The target is a nitroreductase family deazaflavin-dependent oxidoreductase from Actinomycetes; the sequence may be one domain of it.

Target sequence: MRVEHQGCYAIVASLGGAPTHPAWYYNVQAHPHVELQDGPISRDMIAREVEGAEKAMWWQRAVAAWPDYDEYQKNTDRIIPVFVLEPVAT

Starting nanobody, numbered sequentially from its first residue: QVQLVESGGGLVQAGGSLRLSCAVSGRTFSIFDMGWFRQAPGKEREFVAGIYWFGGSTYVADSAKGRFTISRDNAKNSVYLQMDSLKPEDTALYYCAALAAFPILSLRKEGDYDYWGQGTQVTVSS

Computed backbone of the complex, before any changes:
């Protein structure tokens, strides 16, 4: 399952509504150049944490793909972060 | 609390087979990518095999390629490691680990995993 729009992807740091962010959140925050694996295809991407209206749009796309994200947010006081993965310019 | 419990380890002759199981329990509404790691005495823990939740793609370390197969049964919240053609070098404590699904990143990085089992011992005699 992928949250994709126009060649960009979202990754959601939900950890199922746990009270702390997943370990990969901090790793991606520190090292935003990541490799996306999309089936047999691997691509270099740059992660950017989104907020405000942009986050709201990506959150809506994420919930359309996996409705349980809304439940995860209800189950925690932390604001679940979202990164958008953007292609690296060639 | 999420808990991972490995089972299926034991003593086996070289060339034999074992099947390890990892049961995930607790707050199981979360979706996890899963990995198997192992640690031999005096060595660093190393990646053995991993499986993504979505699509079921798998990766196996070069040292185990062609001999080990990872699989999952989401209905049972379980992950399995089928180990065939076992060698004495495979002797180790085998750990199951869970990573929050959908980062679509390498499964080899132990630092990305949030939950770990206690390990199950595999001993391969010559």
């Amino acid at each position: 399952m992928r949250v994709e729009h126009q060649g960009c992807y979202a990754i959601v740091a939900s950890l199922g509504g746990a009270p702390t962010h997943p370990a990969w959140y901090y790793n991606v925050q520190a090292h935003p150049h990541v490799e996306l694996q999309d089936g047999p295809i691997s691509r270099d991407m740059i992660a950017r944490e989104v907020e405000g209206a942009e986050k709201a749009m990506w959150w809506q796309r994420a919930v359309a793909a996996w409705p349980d994200y809304d439940e995860y947010q209800k189950n925690t006081d932390r604001i679940i972060p979202v990164f958008v993965l953007e292609p690296v310019a060639t | 609390q999420v808990q991972l419990v490995e089972s299926g380890g034991g003593l086996v002759q070289a060339g034999g087979s074992l099947r390890l199981s990892c049961a995930v329990s607790g707050r199981t509404f979360s979706i996890f990518d899963m990995g198997w790691f192992r640690q031999a005495p005096g060595k660093e823990r190393e990646f053995v095999a991993g499986i993504y939740w979505f699509g079921g793609s798998t990766y196996v370390a070069d040292s185990a390629k062609g001999r080990f197969t990872i699989s999952r049964d989401n209905a049972k919240n379980s992950v399995y490691l089928q180990m065939d053609s076992l060698k004495p070098e495979d002797t180790a404590l085998y750990y199951c680990a869970a990573l929050a699904a959908f980062p679509i990143l390498s499964l080899r990085k132990e630092g990305d995993y949030d939950y770990w089992g206690q390990g199950t011992q595999v001993t391969v005699s010559s």

Every structure, contact and outcome described here was computed, not measured in a laboratory.

The first mutation is D114T, in CDR3, the third binding loop of the nanobody. Probably, it leaves the binder binding the target less tightly than the parent sequence, meaning the best design so far, which here is the starting one. In the parent, Asp114 lies against Leu15 and Pro22 of the target, and its side chain hydrogen-bonds to the backbone of Ala23. With Thr114 the model finds no reliable placement. Threonine is uncharged and may not replace that hydrogen bond. The parent sequence stays as it was.

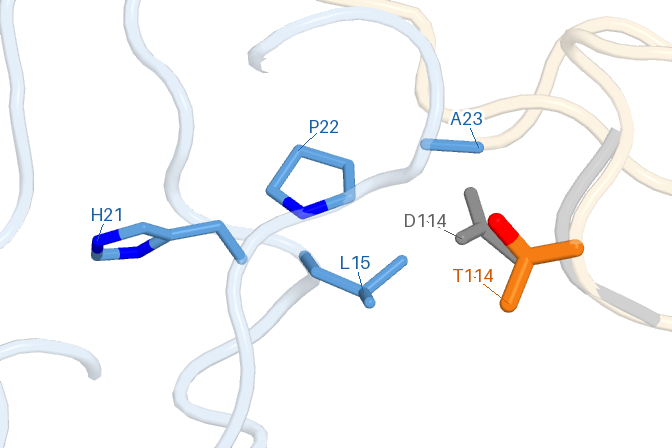
Close-up of D114T laid onto the earlier design's pose, with the old side chain in gray, the new one in orange and target residues Leu15, His21, Pro22 and Ala23 in blue. Throughout, dashed lines are the polar contacts of just the one model drawn; the discussion ignores those that don't recur across predictions.

The next step is D112Y, also in CDR3. In terms of binding the target, it presumably makes the binder superior to the parent sequence. Asp112 sits against the target's Trp24 and hydrogen-bonds to Asn27. Tyr112 gives up that hydrogen bond but covers Trp24, Asn27 and Val28, probably because a large aromatic ring suits this surface better than a small charged group. Elsewhere, the binder's Arg27 gains a hydrogen bond to the backbone of Leu15, and Ser106 gains one between its backbone and that of Glu35. D112Y is carried forward.

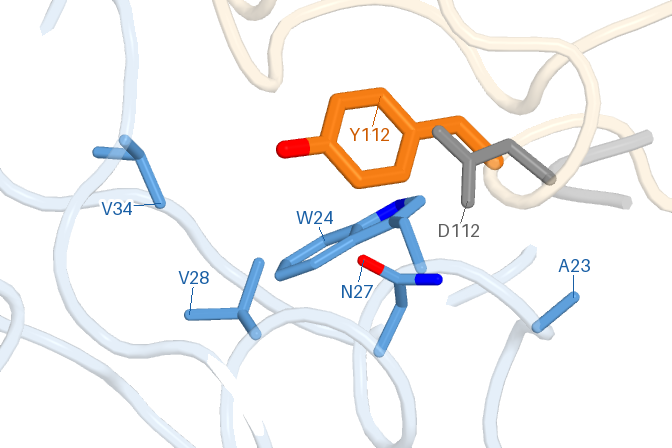
Close-up of D112Y beside target residues Ala23, Trp24, Asn27, Val28 and Val34.

Four mutations come together next: F29Y + I31F + F102E + I104T, two in CDR1 and two in CDR3. With them in place, the target is predicted to be engaged about as well as by the parent sequence. Residue 29 moves from Tyr72 to Ala18 and Pro19, and residue 31 loosens its hold on Trp66. Residue 102 leaves Met1 and Trp66 for Ile11 and Trp24, while Thr104 keeps its backbone pairing with Gln37. Arg27 loses its hydrogen bond to Leu15, and Pro103 its packing, but Ser106 gains a hydrogen bond to Glu35. Gains and losses may simply offset each other. The parent sequence is kept.

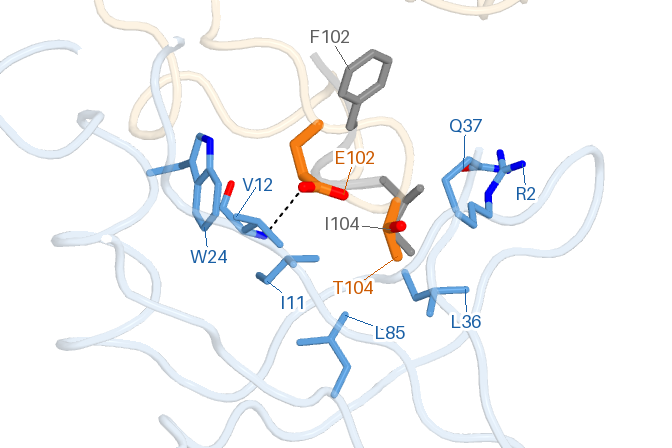
Close-up of I104T and F102E, with target residues Arg2, Ile11, Val12, Trp24, Leu36, Gln37 and Leu85.

The following step combines F54I in CDR2 with F102Y + D114Y + Y115F in CDR3. In our computational screen, the set was predicted to weaken binding severely. In the parent, Phe54 and Phe102 both rest on the target's Met1 and Trp66, Asp114 holds the backbone of Ala23, and Tyr115 only grazes Leu15. None of the four new side chains has a trustworthy position in the model. Replacing the small, charged Asp114 with a bulky ring may be part of the trouble, but the mutations were not separated. The set is dropped.

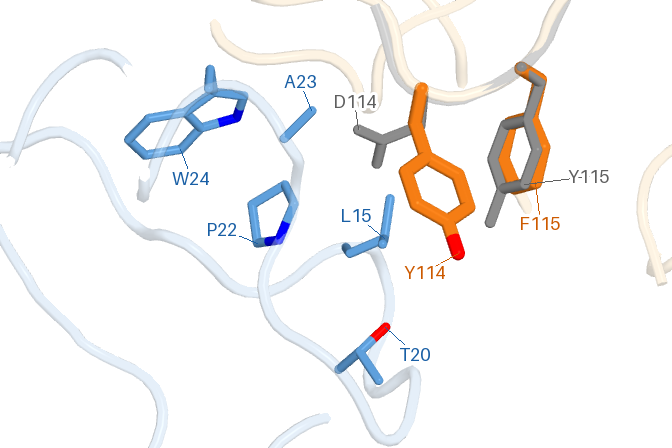
Close-up of D114Y and Y115F laid onto the earlier design's pose, with target residues Leu15, Thr20, Pro22, Ala23 and Trp24.

What is modeled in the next case is F29M, in CDR1, and it appears to enhance binding to the target relative to the parent sequence. Phe29 lies against Tyr72 of the target; Met29 turns to Gly16 instead. One contact is traded for another, so the contacts alone do not explain the gain. F29M joins D112Y in the parent sequence.

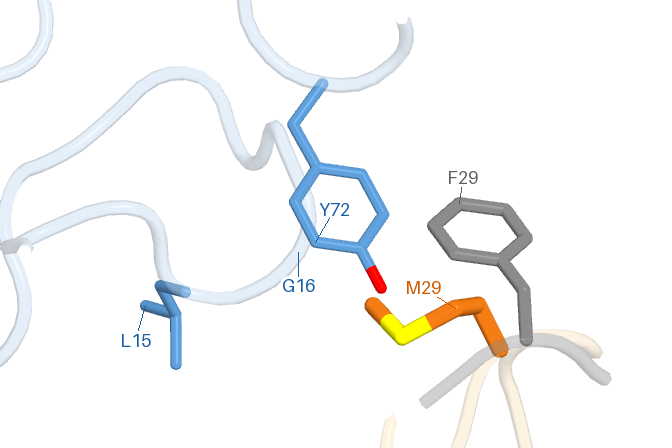
Close-up of F29M, with target residues Leu15, Gly16 and Tyr72.

Swapped into the parent sequence, the L107M change impairs binding to the target, according to the prediction. Residue 107 is in CDR3, and neither leucine nor methionine there keeps a steady contact with the target. The visible differences lie elsewhere: the binder's Ile104 loses its packing against Arg2, and Asp114 loses Leu15. The longer, more flexible methionine may shift the loop slightly. The parent sequence keeps Leu107.

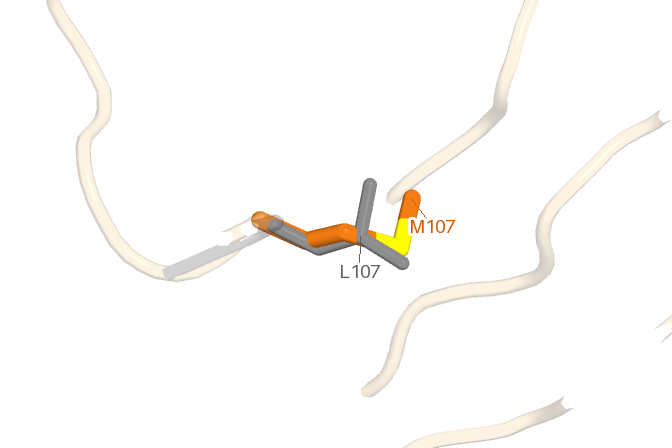
Close-up of L107M, where no target residue is close enough to be drawn.

Next comes Y113L, again in CDR3. Probably, it leaves the binder binding the target far less tightly than the parent sequence. This is a large predicted loss for a residue that does little at the interface, since Tyr113 only brushes Ala23. Leu113 has no dependable placement in the model. Tyrosine's ring may matter more for holding the loop in shape than for touching the target, though the contacts cannot show this. The mutation is not kept.

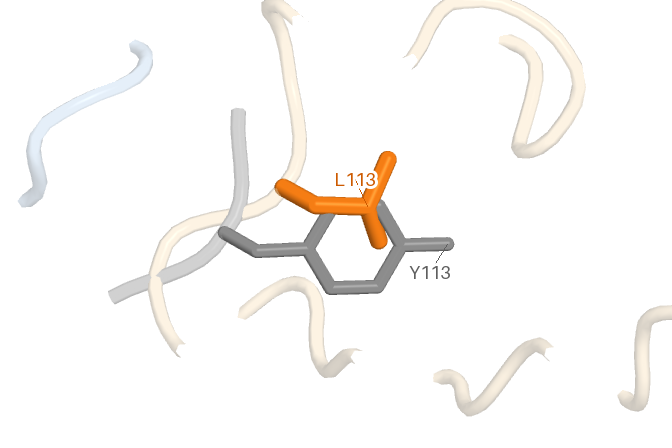
Close-up of Y113L, where no target residue is close enough to be drawn.

The next mutation, K109G, is in the same loop. In terms of binding the target, it presumably makes the binder far inferior to the parent sequence. Neither Lys109 nor Gly109 holds a steady contact, and Ser106 even gains a hydrogen bond to the target's Glu35, so the contacts do not account for the drop. Glycine, having no side chain, may leave the loop too flexible. Lys109 stays.

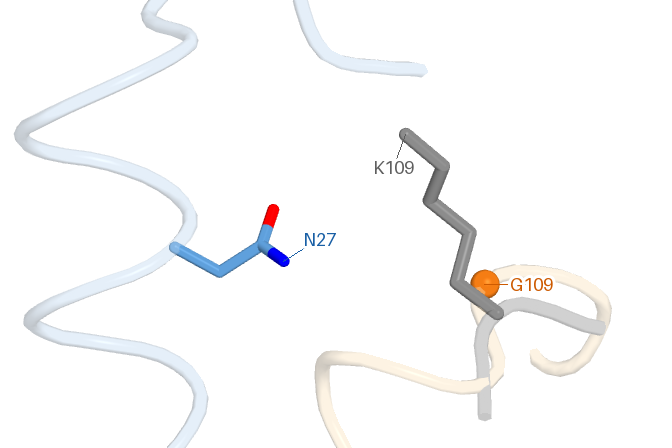
Close-up of K109G, with target residue Asn27.

The step after that is Y59F, in CDR2. With it in place, the target is predicted to be engaged worse than by the parent sequence. Tyr59 lies against Gln37 and hydrogen-bonds both to that residue and to the backbone of Gly39. Phe59 still lies against Gln37, but both hydrogen bonds are gone. The two side chains differ only by a hydroxyl group, so its loss is the likely cause. Tyr59 is retained.

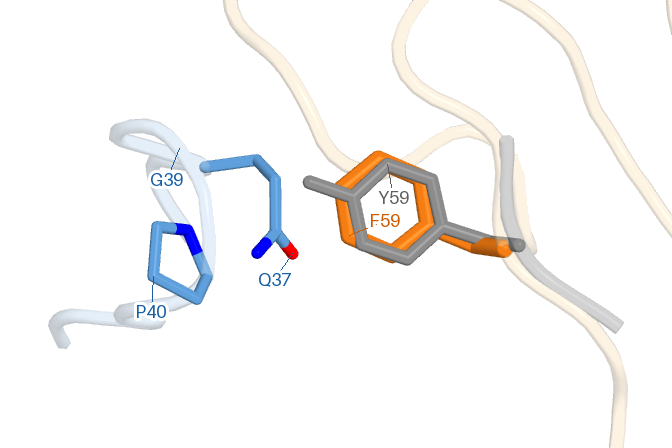
Close-up of Y59F, with target residues Gln37, Gly39 and Pro40.

Position 112 is now revisited with Y112R. In our computational screen, this mutation was predicted to weaken binding by a wide margin. Tyr112 covers Trp24, Asn27 and Val28, whereas Arg112 finds no settled position. Arginine is long and charged and lacks an aromatic ring, so it is probably a poor substitute on this largely nonpolar patch. The parent sequence keeps its tyrosine.

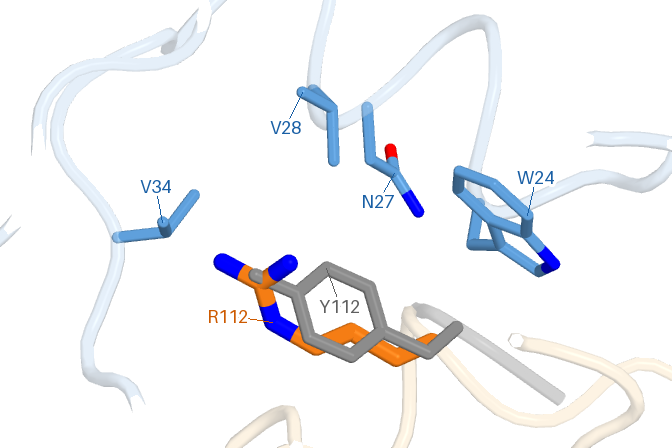
Close-up of Y112R, with target residues Trp24, Asn27, Val28 and Val34.

What is modeled in the next case is Y52R + A100G + P103A + S106T, with the first in CDR2 and the rest in CDR3, and the set appears to enhance binding to the target. Tyr52 lies against Gln37, while the side chain of Arg52 hydrogen-bonds to that residue's backbone. Gly100 touches Leu15 more lightly than Ala100 did, and Ala103 keeps Trp24 but gives up Ile11. Thr106 preserves both the backbone pairing and the packing with Glu35. Nearby, the backbone of Leu107 gains a hydrogen bond to Gln37, and Lys109 gains one to Asn27. The added hydrogen bonds may outweigh the lost packing, but no single mutation can be credited. All four enter the parent sequence.

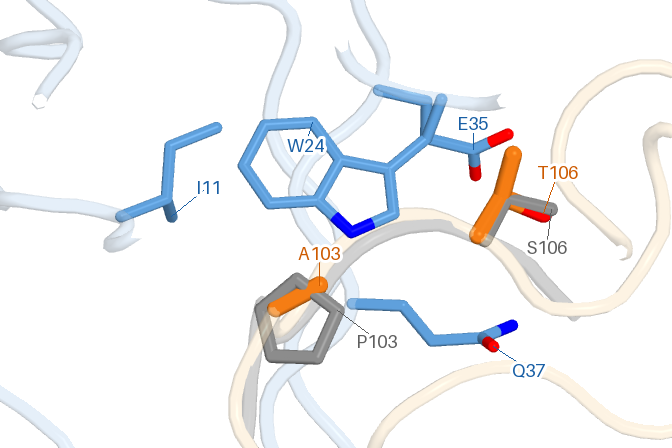
Close-up of P103A and S106T, with target residues Ile11, Trp24, Glu35 and Gln37.

Swapped into this new parent sequence, the R108H change is predicted not to alter binding to the target noticeably. Residue 108, in CDR3, only skims Gln37, and histidine does the same as arginine. With so little contact at stake, the side chain's identity probably matters little. Arg108 remains.

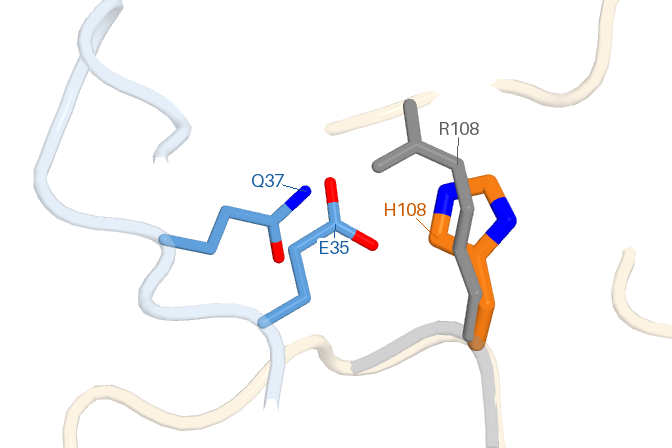
Close-up of R108H, with target residues Glu35 and Gln37.

Position 114 returns with D114K. Probably, this mutation leaves the binder binding the target about as tightly as the parent sequence. Asp114 touches Leu15 and Pro22 and hydrogen-bonds to the backbone of Ala23. Lys114 keeps Leu15 and makes different hydrogen bonds, to Thr20 and to the backbone of His21, while Tyr115 also settles against Leu15. The charge is reversed, yet the new hydrogen bonds seem to make up for the old one. The parent sequence keeps its aspartate.

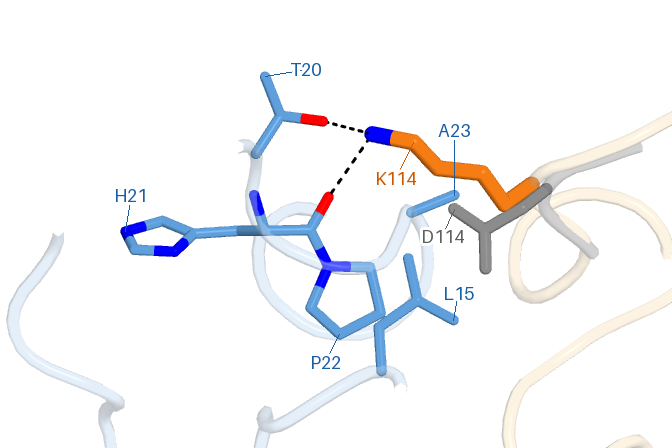
Close-up of D114K, with target residues Leu15, Thr20, His21, Pro22 and Ala23.

The next step is F54L + L105M + L107Q + G111Y, the first in CDR2 and the others in CDR3. In terms of binding the target, the set presumably makes the binder far inferior to the parent sequence. In the parent, Phe54 covers Met1, Leu105 fits against Ile11, Trp24 and Val34, the backbone of Leu107 hydrogen-bonds to Gln37, and Gly111 lightly meets Ala23, Trp24 and Asn27. No replacement is placed with confidence. A bulky tyrosine in place of the tiny Gly111 may crowd the interface, but nothing here isolates it. The set is set aside.

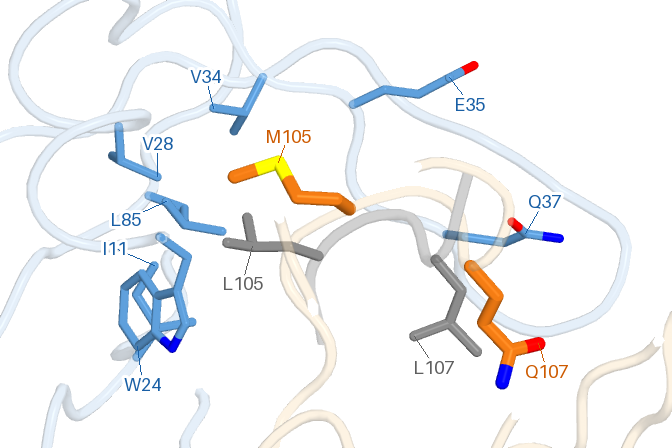
Close-up of L105M and L107Q, with target residues Ile11, Trp24, Val28, Val34, Glu35, Gln37 and Leu85.

Another group follows: Y59S in CDR2 with I104P + Y112G + Y113K in CDR3. With these in place, the target is predicted to be engaged far worse than by the parent sequence. Tyr59 serves Gln37 and Gly39; Ile104 packs against Tyr9, Ile11 and Leu36 and pairs its backbone with that of Gln37; Tyr112 covers Trp24, Asn27 and Val28; and Tyr113 grazes Ala23. The model places none of the new residues reliably. Losing several aromatic side chains at once is a plausible cause, though the shares cannot be divided. The parent sequence is unchanged.

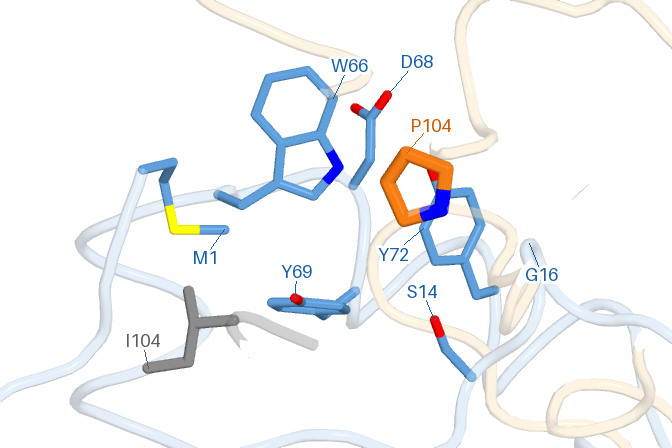
Close-up of I104P laid onto the earlier design's pose, with target residues Met1, Ser14, Gly16, Trp66, Asp68, Tyr69 and Tyr72.

The next mutation is R27G, in CDR1. In our computational screen, it was predicted to leave binding essentially unchanged. Arg27 has no lasting contact with the target in this parent, and neither does Gly27, so there is probably little to lose. Met29 nearby now rests against Leu15 and Gly16, without a visible benefit to the outcome. Arg27 is kept.

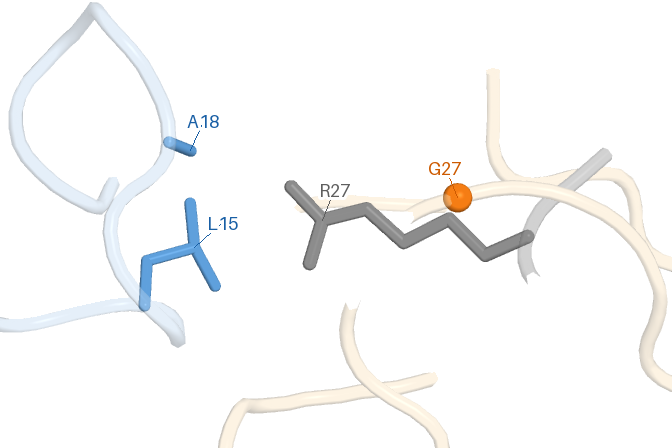
Close-up of R27G, with target residues Leu15 and Ala18.

What is modeled next is L99I + G100I + G111N + Y112N, all in CDR3, and the set appears to impair binding to the target badly. Leu99 makes no steady contact, Gly100 and Gly111 make only light ones, and Tyr112 supplies the broad contact with Trp24, Asn27 and Val28. None of the new side chains is modeled with confidence. Asparagine is smaller than tyrosine and not aromatic, so Y112N may contribute to the loss, but the set does not prove it. It is not carried forward.

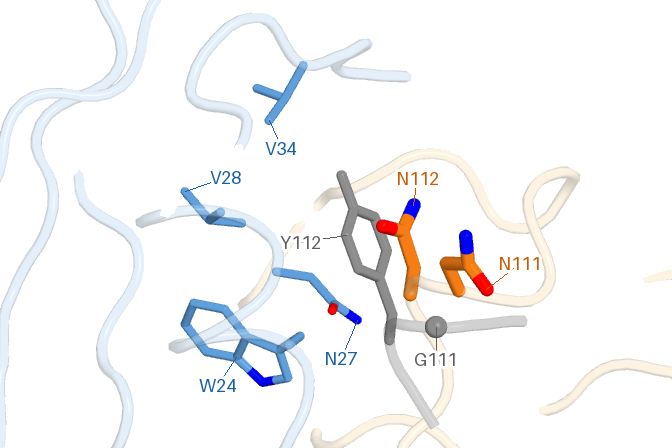
Close-up of Y112N and G111N, with target residues Trp24, Asn27, Val28 and Val34.

The last step is S57T, in CDR2. Swapped into the parent sequence, this change impairs binding to the target, by prediction. Both serine and threonine only skim Gly39. Elsewhere, Arg27 gains a hydrogen bond to the backbone of Gly16, Trp53 gains Met1 and Phe102 gains Tyr69, while Ile104 loses Ile11. These shifts do not explain the poorer result. Ser57 stays.

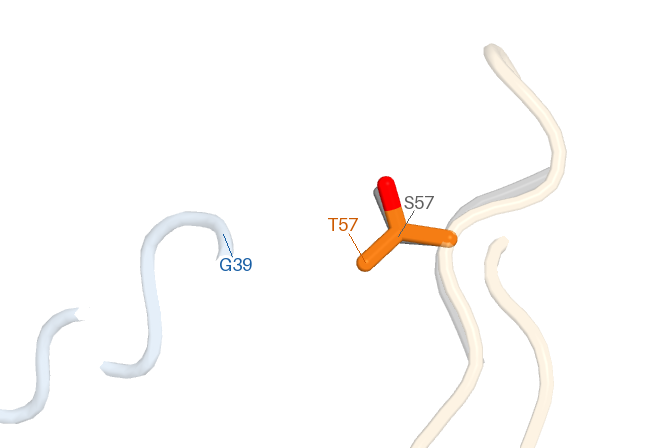
Close-up of S57T, with target residue Gly39.

The overall best is therefore the starting nanobody with D112Y + F29M + Y52R + A100G + P103A + S106T. It is predicted to bind far better than the start.

Final sequence: QVQLVESGGGLVQAGGSLRLSCAVSGRTMSIFDMGWFRQAPGKEREFVAGIRWFGGSTYVADSAKGRFTISRDNAKNSVYLQMDSLKPEDTALYYCAALGAFAILTLRKEGYYDYWGQGTQVTVSS

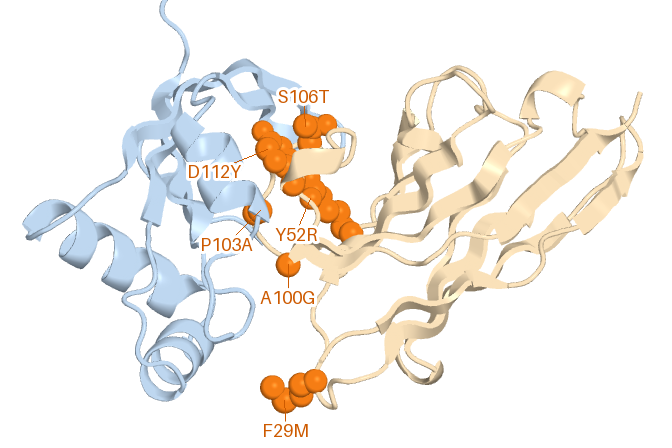
The whole final complex, with the target in pale blue, the binder in pale orange and the side chains that differ from the start as orange spheres.

What this target wants from a binder, as far as the predictions go, is a CDR3 that pairs with its strand and covers the neighboring nonpolar surface, supported by CDR2. At 112 the predictions favor a large aromatic: tyrosine improves on aspartate and arginine is much worse, while glycine and asparagine appear only in sets that fail. At 114 they favor a side chain that can hydrogen-bond near Ala23. Aspartate and lysine do about equally well, threonine is worse, and tyrosine fails in company.

At 59, tyrosine's hydroxyl is worth keeping, as phenylalanine shows. Ile104, Leu105 and Thr106 supply nonpolar packing and backbone pairing along Ile11 and the stretch from Val34 to Gln37. Threonine at 104 is tolerated within a neutral set, whereas proline there and methionine at 105 occur only in failing sets. Phe54 and Phe102 cover the area around Met1 and Trp66. Replacements at 54 have been seen only in failing sets, while 102 gives a mixed picture. Arg52 offers a hydrogen bond to the backbone of Gln37, but its benefit is not separated from that of its companions.

Contact is not the only guide. Tyr113 and Lys109 touched little when tested, yet replacing them with leucine and glycine respectively is predicted to cost a great deal. Leu107 and Ser57 also resist even modest changes. Methionine is favored over phenylalanine at 29, for reasons the contacts leave open, while Arg108 tolerates histidine and Arg27 tolerates glycine. The predictions therefore advise against placing arginine at 112, removing the hydroxyl at 59, or treating a quiet CDR3 residue as free to change. They also urge caution with several simultaneous changes in CDR3: one such set helped, but most did not, and those failures cannot be pinned on any one mutation.